How does a small helical protein cover a greasy patch that has charged residues around it? That is the problem on the bacterial sulfur reduction protein DsrE, where aliphatic side chains, a glycine and aromatic rings share a surface with lysine and arginine. Our binder is a 73-residue minibinder. Every verdict on binding comes from a prediction, and the structures too are computed rather than measured.

Here is the target: MNPQVLFIIEGDPRASAKPAEAVRIAAGVGTWKKTDISVYLRDAGVLALSEYADEFVDEDNYTRYFPIVGGFGRPIYVQKDAALLKEVGDSPLKFEEIDDAQLAVLCAQSKYVLRF

And here is the starting binder: MSEESKRELLERLRERHGSAGELYQEIIAEEAKDMPKDPEERREFERRFREHLEIFMKFDEELIDEVLRKMRE

This is the structural model for those sequences.
């Protein structure tokens, strides 16, 4: 049984390198095939879905690695009714909005929960 | 890999990567179980695993070298 790893991204990708770091790590860990990873975005972290990544810190991590994360066969999870979600445009990434109860289930199922 | 090597590596991983170091240790220890005995197969195994380590431990070549060395122990 593969360990389940949840990446919670709440940092602003325009101001912090942490969301870019999380995306890179999620891609690397997920590609290994002996882990099952999920990514959840909240608060300013939802901006990581933006098709307009030009001003993000370490923007190449999003271009290179986020499509890999999106290809693992699970949607990227996003805070339900996140105010900044309207600013991401036509994101190329499939995502699913989940509420706090659904997030709690993901956390309970995960052996590791990493916050960025 | 030996229990002593696991313990030493975990201390180093926690120092460099905090709580993510525990995840990395689990990945490394599990992968070490599959390390081939044949020298040529082992070299290719290590080459492929180095590529993955470089993704999530970005550019920490000293730590990556230590990981691969400890996996042999």
């Amino acid at each position: 049984m593969n360990p389940q790893v949840l990446f919670i991204i709440e940092g602003d990708p325009r101001a912090s390198a942490k969301p870019a770091e999380a995306v890179r790590i999620a891609a690397g860990v997920g590609t290994w095939k002996k882990t099952d990873i999920s990514v959840y975005l909240r608060d300013a972290g939802v901006l990581a879905l933006s098709e307009y990544a030009d001003e993000f810190v370490d923007e190449d991590n999003y271009t290179r690695y986020f499509p890999i994360v999106g290809g693992f066969g699970r949607p990227i999870y996003v805070q339900k009714d996140a105010a900044l979600l309207k600013e991401v445009g036509d994101s190329p990434l499939k995502f699913e909005e989940i509420d706090d109860a659904q997030l709690a289930v993901l956390c309970a199922q995960s052996k590791y929960v990493l916050r960025f | 890999m030996s229990e002593e090597s696991k313990r030493e590596l975990l201390e180093r991983l926690r120092e460099r990567h905090g709580s993510a170091g525990e995840l990395y240790q689990e990945i490394i220890a599990e992968e070490a179980k599959d390390m081939p005995k044949d020298p040529e197969e082992r070299r290719e195994f290590e080459r492929r695993f180095r590529e993955h380590l470089e993704i999530f431990m970005k550019f920490d070549e000293e730590l990556i070298d230590e990981v691969l060395r400890k996996m042999r122990e």

The binder meets the target mainly through its second and third helices. Each mutant is made from the running best, and its substitutions stay only if it ranks higher.

There is reason to expect that Glu31→Val, in helix 2, makes binding much stronger. The glutamate hydrogen-bonds to target Trp32 and forms a salt bridge with target Lys34. Valine simply rests against the tryptophan, which now hydrogen-bonds to binder His52, while binder Ile55 loses contacts. A nonpolar neighbour plausibly suits that ring better, and we carry Val31 forward.

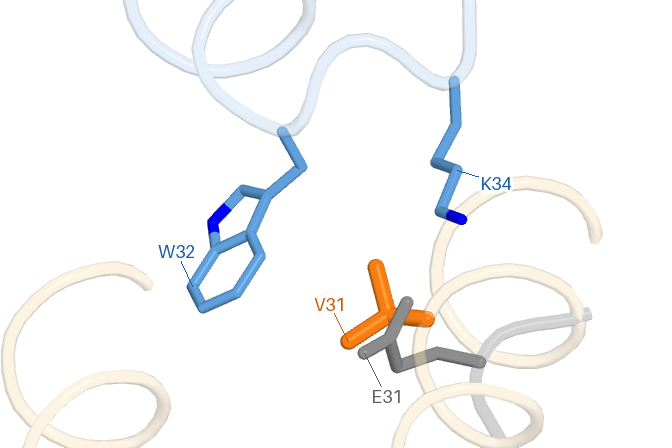
Glu31→Val is shown beside target Trp32 and Lys34, with the old side chain gray, the new one orange and target residues blue. Throughout, dashed lines are the polar contacts of just the one model drawn; some don't hold up in repeat predictions, and the text doesn't count them.

The combined His52→Ala, Phe56→Tyr and Met57→Ala change, in helix 3, is predicted to hurt binding badly. Position 52 loses its hydrogen bonds to target Trp32 and the Gly28 backbone. Position 56 gives up target Ala27 and Tyr65, and position 57 leaves target Ile25 and Val29. We cannot divide the blame among them.

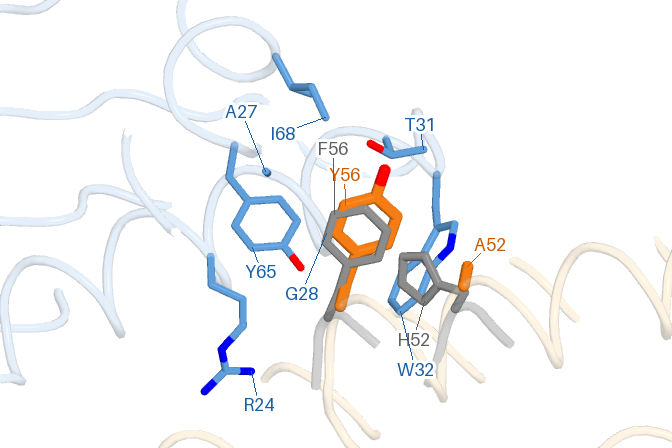
Phe56→Tyr and His52→Ala appear with target Gly28, Trp32 and Tyr65.

When Glu22→Lys, Glu30→Asp and Lys58→Arg enter the running best, modelled binding declines sharply. Beforehand, Glu22 grazes target Tyr112, Glu30 lies against target Lys34, and the loop residue Lys58 leans on target Arg24. The mutant cannot be placed reliably on the target, so we have no new contacts to interpret.

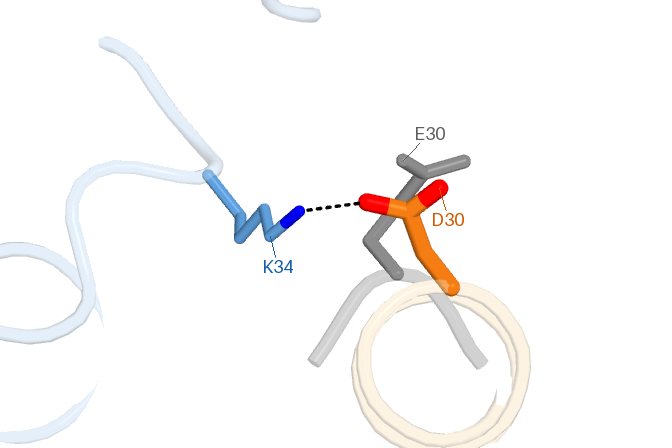
Glu30→Asp is drawn with target Lys34.

Predicted binding after Tyr24→Ser, Glu30→Lys and Met57→Phe is much weaker. Serine loses the tyrosine's light touch on target Ile25 and Val29, and Phe57 trades target Ile25 for Gly28. Lys30 reaches target Pro3 but brings a positive charge beside target Lys34. Any of these could contribute.

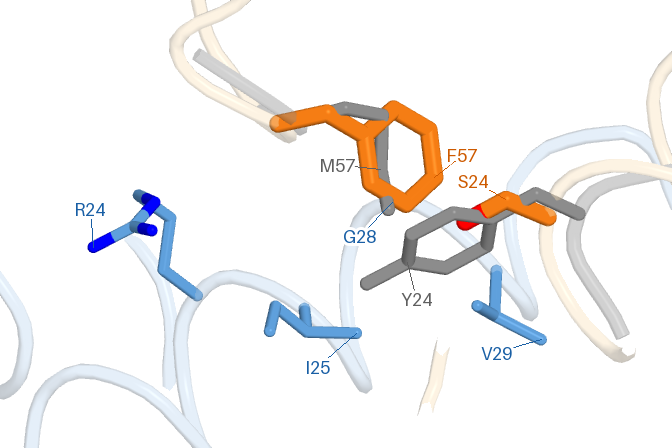
Met57→Phe and Tyr24→Ser appear with target Ile25, Gly28 and Val29.

Glu26→Ile, in helix 2, is expected to strongly disfavor complex formation. On the target, the glutamate touches Pro3, pairs with Lys111 and hydrogen-bonds to Tyr112. Isoleucine keeps only nonpolar contact with Tyr112, which suggests that this position needs more reach or a polar tip.

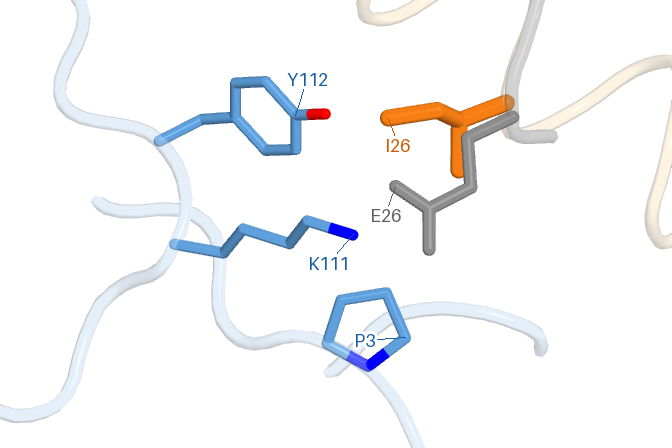
Glu26→Ile is shown with target Pro3, Lys111 and Tyr112.

We have reason to expect that Phe49→Leu, in helix 3, makes binding far weaker. The phenylalanine sits against target Trp32, and with leucine no dependable model of the complex emerges. Both residues are hydrophobic, so the ring's size or flat face probably matters.

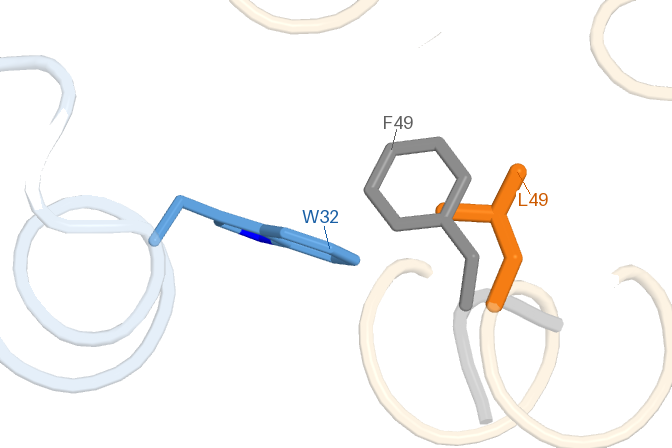
Phe49→Leu is drawn with target Trp32.

The Ile27→Val change, in helix 2, is predicted to help binding. Isoleucine presses on target Val29 and Thr35, whereas valine only brushes them, and binder Tyr24 now settles against Val29. Removing one carbon may let the neighbours fit more comfortably. Val27 joins the running best.

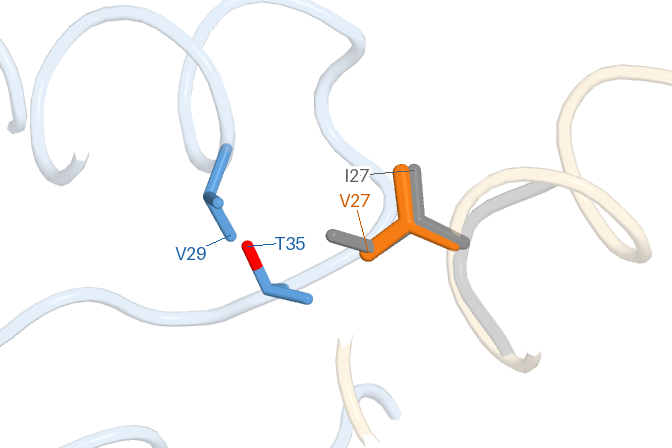
Ile27→Val appears with target Val29 and Thr35.

When Val31→Glu, His52→Met and Phe56→Ala are introduced, computed binding declines steeply. Val31 and His52 both meet target Trp32 in the running best, and Phe56 covers target Ala27, Gly28, Tyr65 and Ile68. The mutant has no trustworthy bound arrangement, perhaps because both patches are disturbed at once.

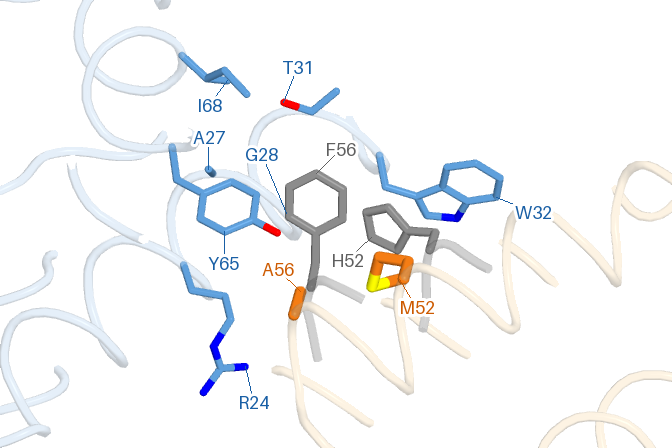
Phe56→Ala and His52→Met are shown with target Gly28, Trp32 and Tyr65.

Modelled binding after Met57→Val is much weaker. Methionine lies across target Gly28 and Val29, while valine makes no lasting contact, and binder His52 also lets go of Gly28. A glycine leaves a hollow on a helix surface, and a short, branched side chain probably cannot reach into it.

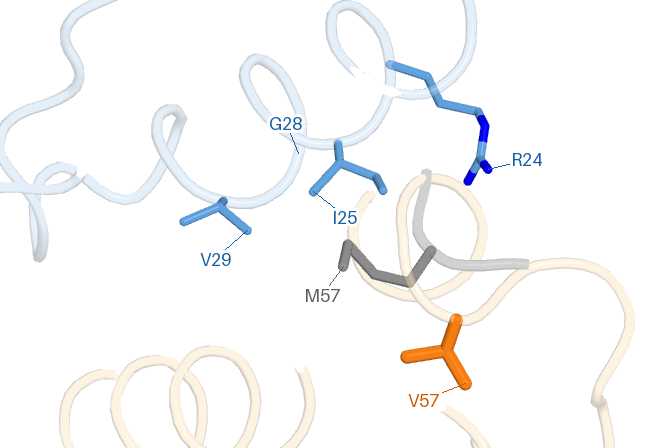
Met57→Val is drawn with target Ile25, Gly28 and Val29.

Glu30→Phe likely disfavors complex formation, by a wide predicted margin. The ring keeps the contact with target Lys34 and adds target Pro3, so contacts alone do not explain the result. One possibility is that the lysine is better served by a negative charge nearby.

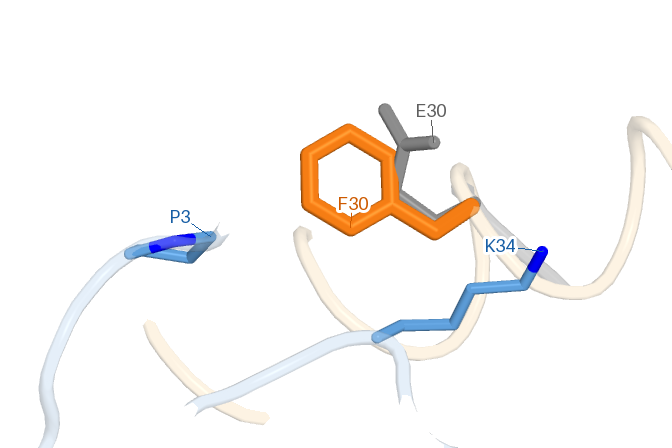
Glu30→Phe appears with target Pro3 and Lys34.

There is reason to expect that Phe56→Tyr, Met57→Ala and Lys58→Gly together make binding much weaker. Tyr56 keeps most of the old ring's partners but loses target Ile68. Ala57 exchanges contact with target Gly28 and Val29 for a backbone hydrogen bond to target Arg24, which Gly58 scarcely reaches. The loss fits the apparent value of methionine, though this mutant does not isolate it.

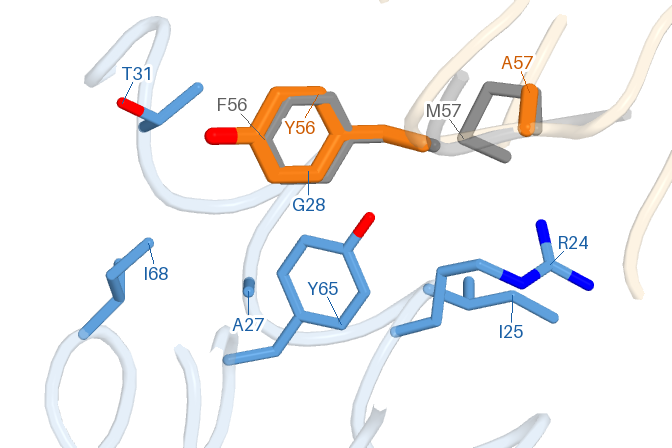
Phe56→Tyr and Met57→Ala are shown with target Arg24, Gly28, Tyr65 and Ile68.

The Val31→Glu, His52→Ile and Phe56→Val change hurts predicted binding severely. Glu31 contacts target Lys34 instead of Trp32. Ile52 still touches target Gly28 and Trp32, but its side chain cannot hydrogen-bond, and Val56 loses target Ala27, Tyr65 and Ile68. A looser hold on the tryptophan may be part of the cost.

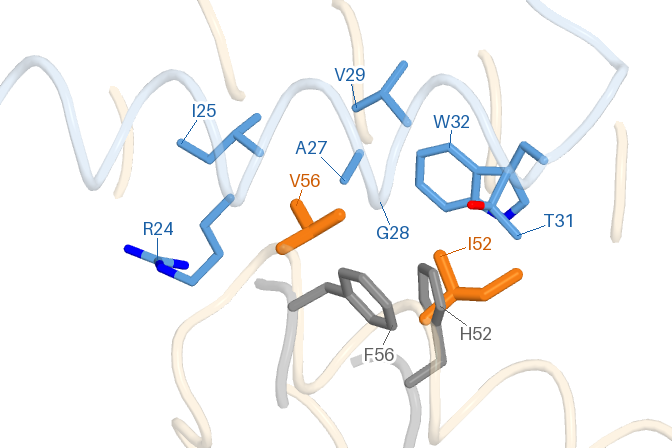
Phe56→Val and His52→Ile are drawn with target Ala27, Gly28 and Trp32.

When His17→Pro, His52→Arg and Met57→Ala go into the running best, modelled binding falls a long way. Position 17, in helix 1, has no stable contact before or after, though proline could disrupt that helix. Arg52 stays against target Trp32 without the histidine's hydrogen bonds, and Ala57 leaves target Gly28 and Val29. Again the possible causes are entangled.

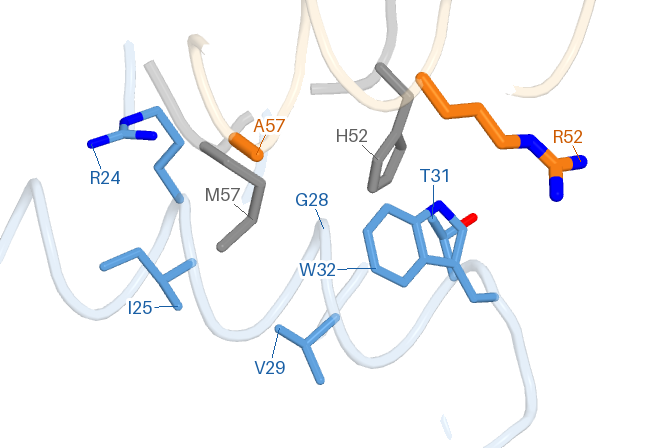
His52→Arg and Met57→Ala appear with target Gly28, Val29 and Trp32.

Computed binding after Met57→Phe alone is far weaker. The ring does not take over the methionine's contacts with target Gly28 and Val29, and binder His52 loses Gly28 too, although binder Ile55 gains target Arg24 and Tyr65. Taken with the valine and alanine mutants, this suggests a need for a long, slender, flexible chain.

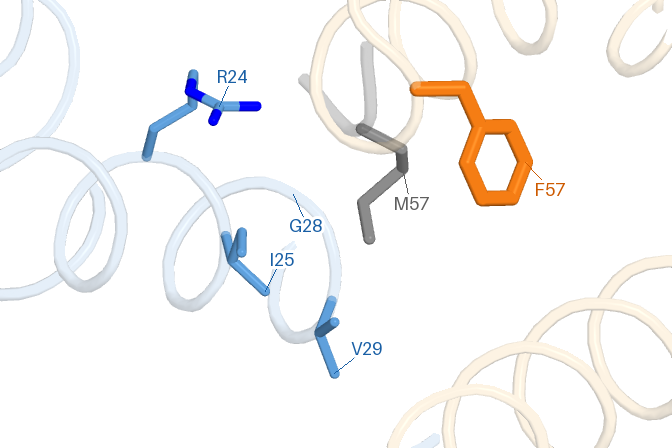
Met57→Phe is shown with target Arg24, Gly28 and Val29.

Ala20→Leu, Glu26→Tyr and Phe56→Asp together are predicted to favor complex formation. In helix 2, where alanine hardly reaches target Leu114, leucine contacts both Leu114 and Ile25. Tyr26 leaves target Lys111 and Tyr112 for Pro3, Lys34 and Thr35, hydrogen-bonding to the Lys34 backbone. Asp56 surrenders much of the ring's nonpolar contact but hydrogen-bonds to target Tyr65, and its charge may suit the nearby target Arg24. We keep all three without being able to credit any one.

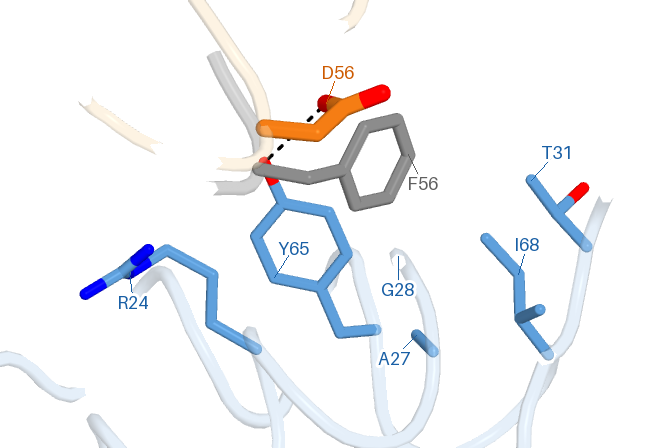
Phe56→Asp is drawn with target Arg24, Ala27, Gly28 and Tyr65.

We can expect that Ile55→Phe, in helix 3, makes binding neither stronger nor weaker. Isoleucine skims target Arg64 and Tyr65, and phenylalanine skims only Tyr65, so the position looks peripheral. Binder Tyr26 loses its hydrogen bond to the target backbone at no evident cost. The running best keeps Ile55.

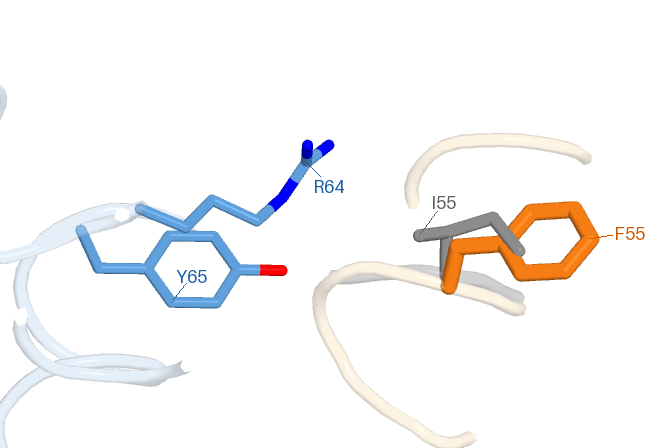
Ile55→Phe appears with target Arg64 and Tyr65.

The Glu22→Lys change, in helix 2, is about neutral for predicted binding. Either side chain only grazes target Tyr112, and Glu22 stays. This hints that Glu30→Asp or Lys58→Arg accounts for the loss when they accompany this substitution, although the running best has changed since.

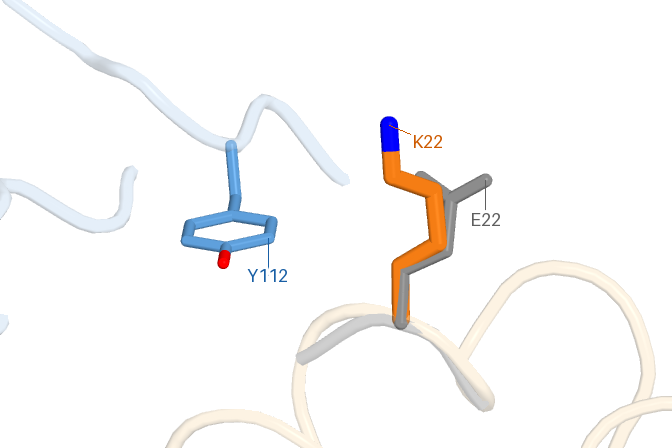
Glu22→Lys is shown with target Tyr112.

When Leu20→Trp is introduced, modelled binding declines. Tryptophan retains target Ile25 and Leu114 and adds Phe7 and Phe116, but binder Tyr24 comes off target Ile25 and binder Tyr26 loses its hydrogen bond. The larger ring may gain its contacts by displacing its neighbours, and we keep leucine.

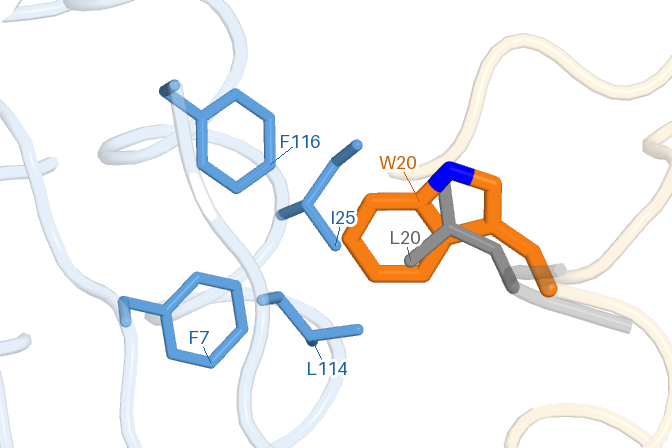
Leu20→Trp is drawn with target Phe7, Ile25, Leu114 and Phe116.

The best design overall therefore carries Ala20→Leu, Glu26→Tyr, Ile27→Val, Glu31→Val and Phe56→Asp. It ranks far above the start, and its interface is predicted with confidence.

Here is its sequence: MSEESKRELLERLRERHGSLGELYQYVIAEVAKDMPKDPEERREFERRFREHLEIDMKFDEELIDEVLRKMRE

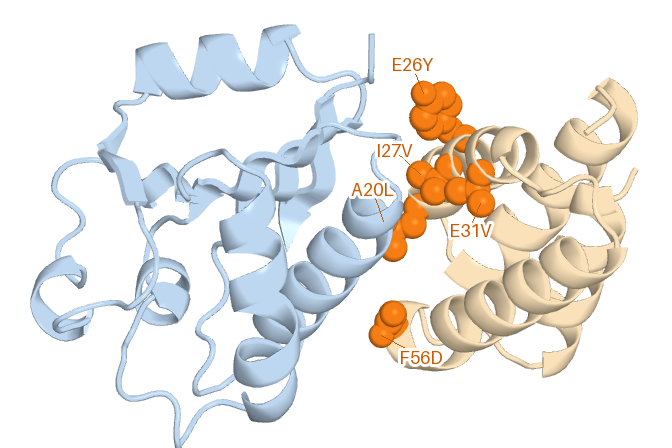
The whole final complex shows the target in pale blue and the binder in pale orange, with side chains that differ from the start as orange spheres.

So what does this target want? The predictions favor surrounding its Trp32 with a small nonpolar residue at binder position 31, an aromatic ring at 49, and a histidine at 52 that hydrogen-bonds to both the tryptophan and the target's Gly28 backbone. Over that glycine they favor the binder's flexible Met57. The target's hydrophobic patch of Val5, Ile25, Val29 and Leu114 is covered by binder Leu20, Leu23 and Tyr24, with valine preferred to isoleucine at 27.

Around the edge, they favor binder Glu30 near target Lys34, which also pairs with binder Asp34. A long side chain with a polar tip appears to suit position 26, and Tyr26 and Asp56 are supported as a set with Leu20. Binder Asp56 meets target Tyr65 and Arg24, with Lys58 alongside the arginine, while positions 22 and 55 each tolerate the one alternative tried.

The predictions argue against glutamate at 31, leucine at 49, isoleucine at 26, phenylalanine at 30, tryptophan at 20, and a short or aromatic residue at 57. Every mutant that replaces His52 also fares poorly, though always with other substitutions present. On this surface, they favor side chains that fit together over those that merely touch more of the target.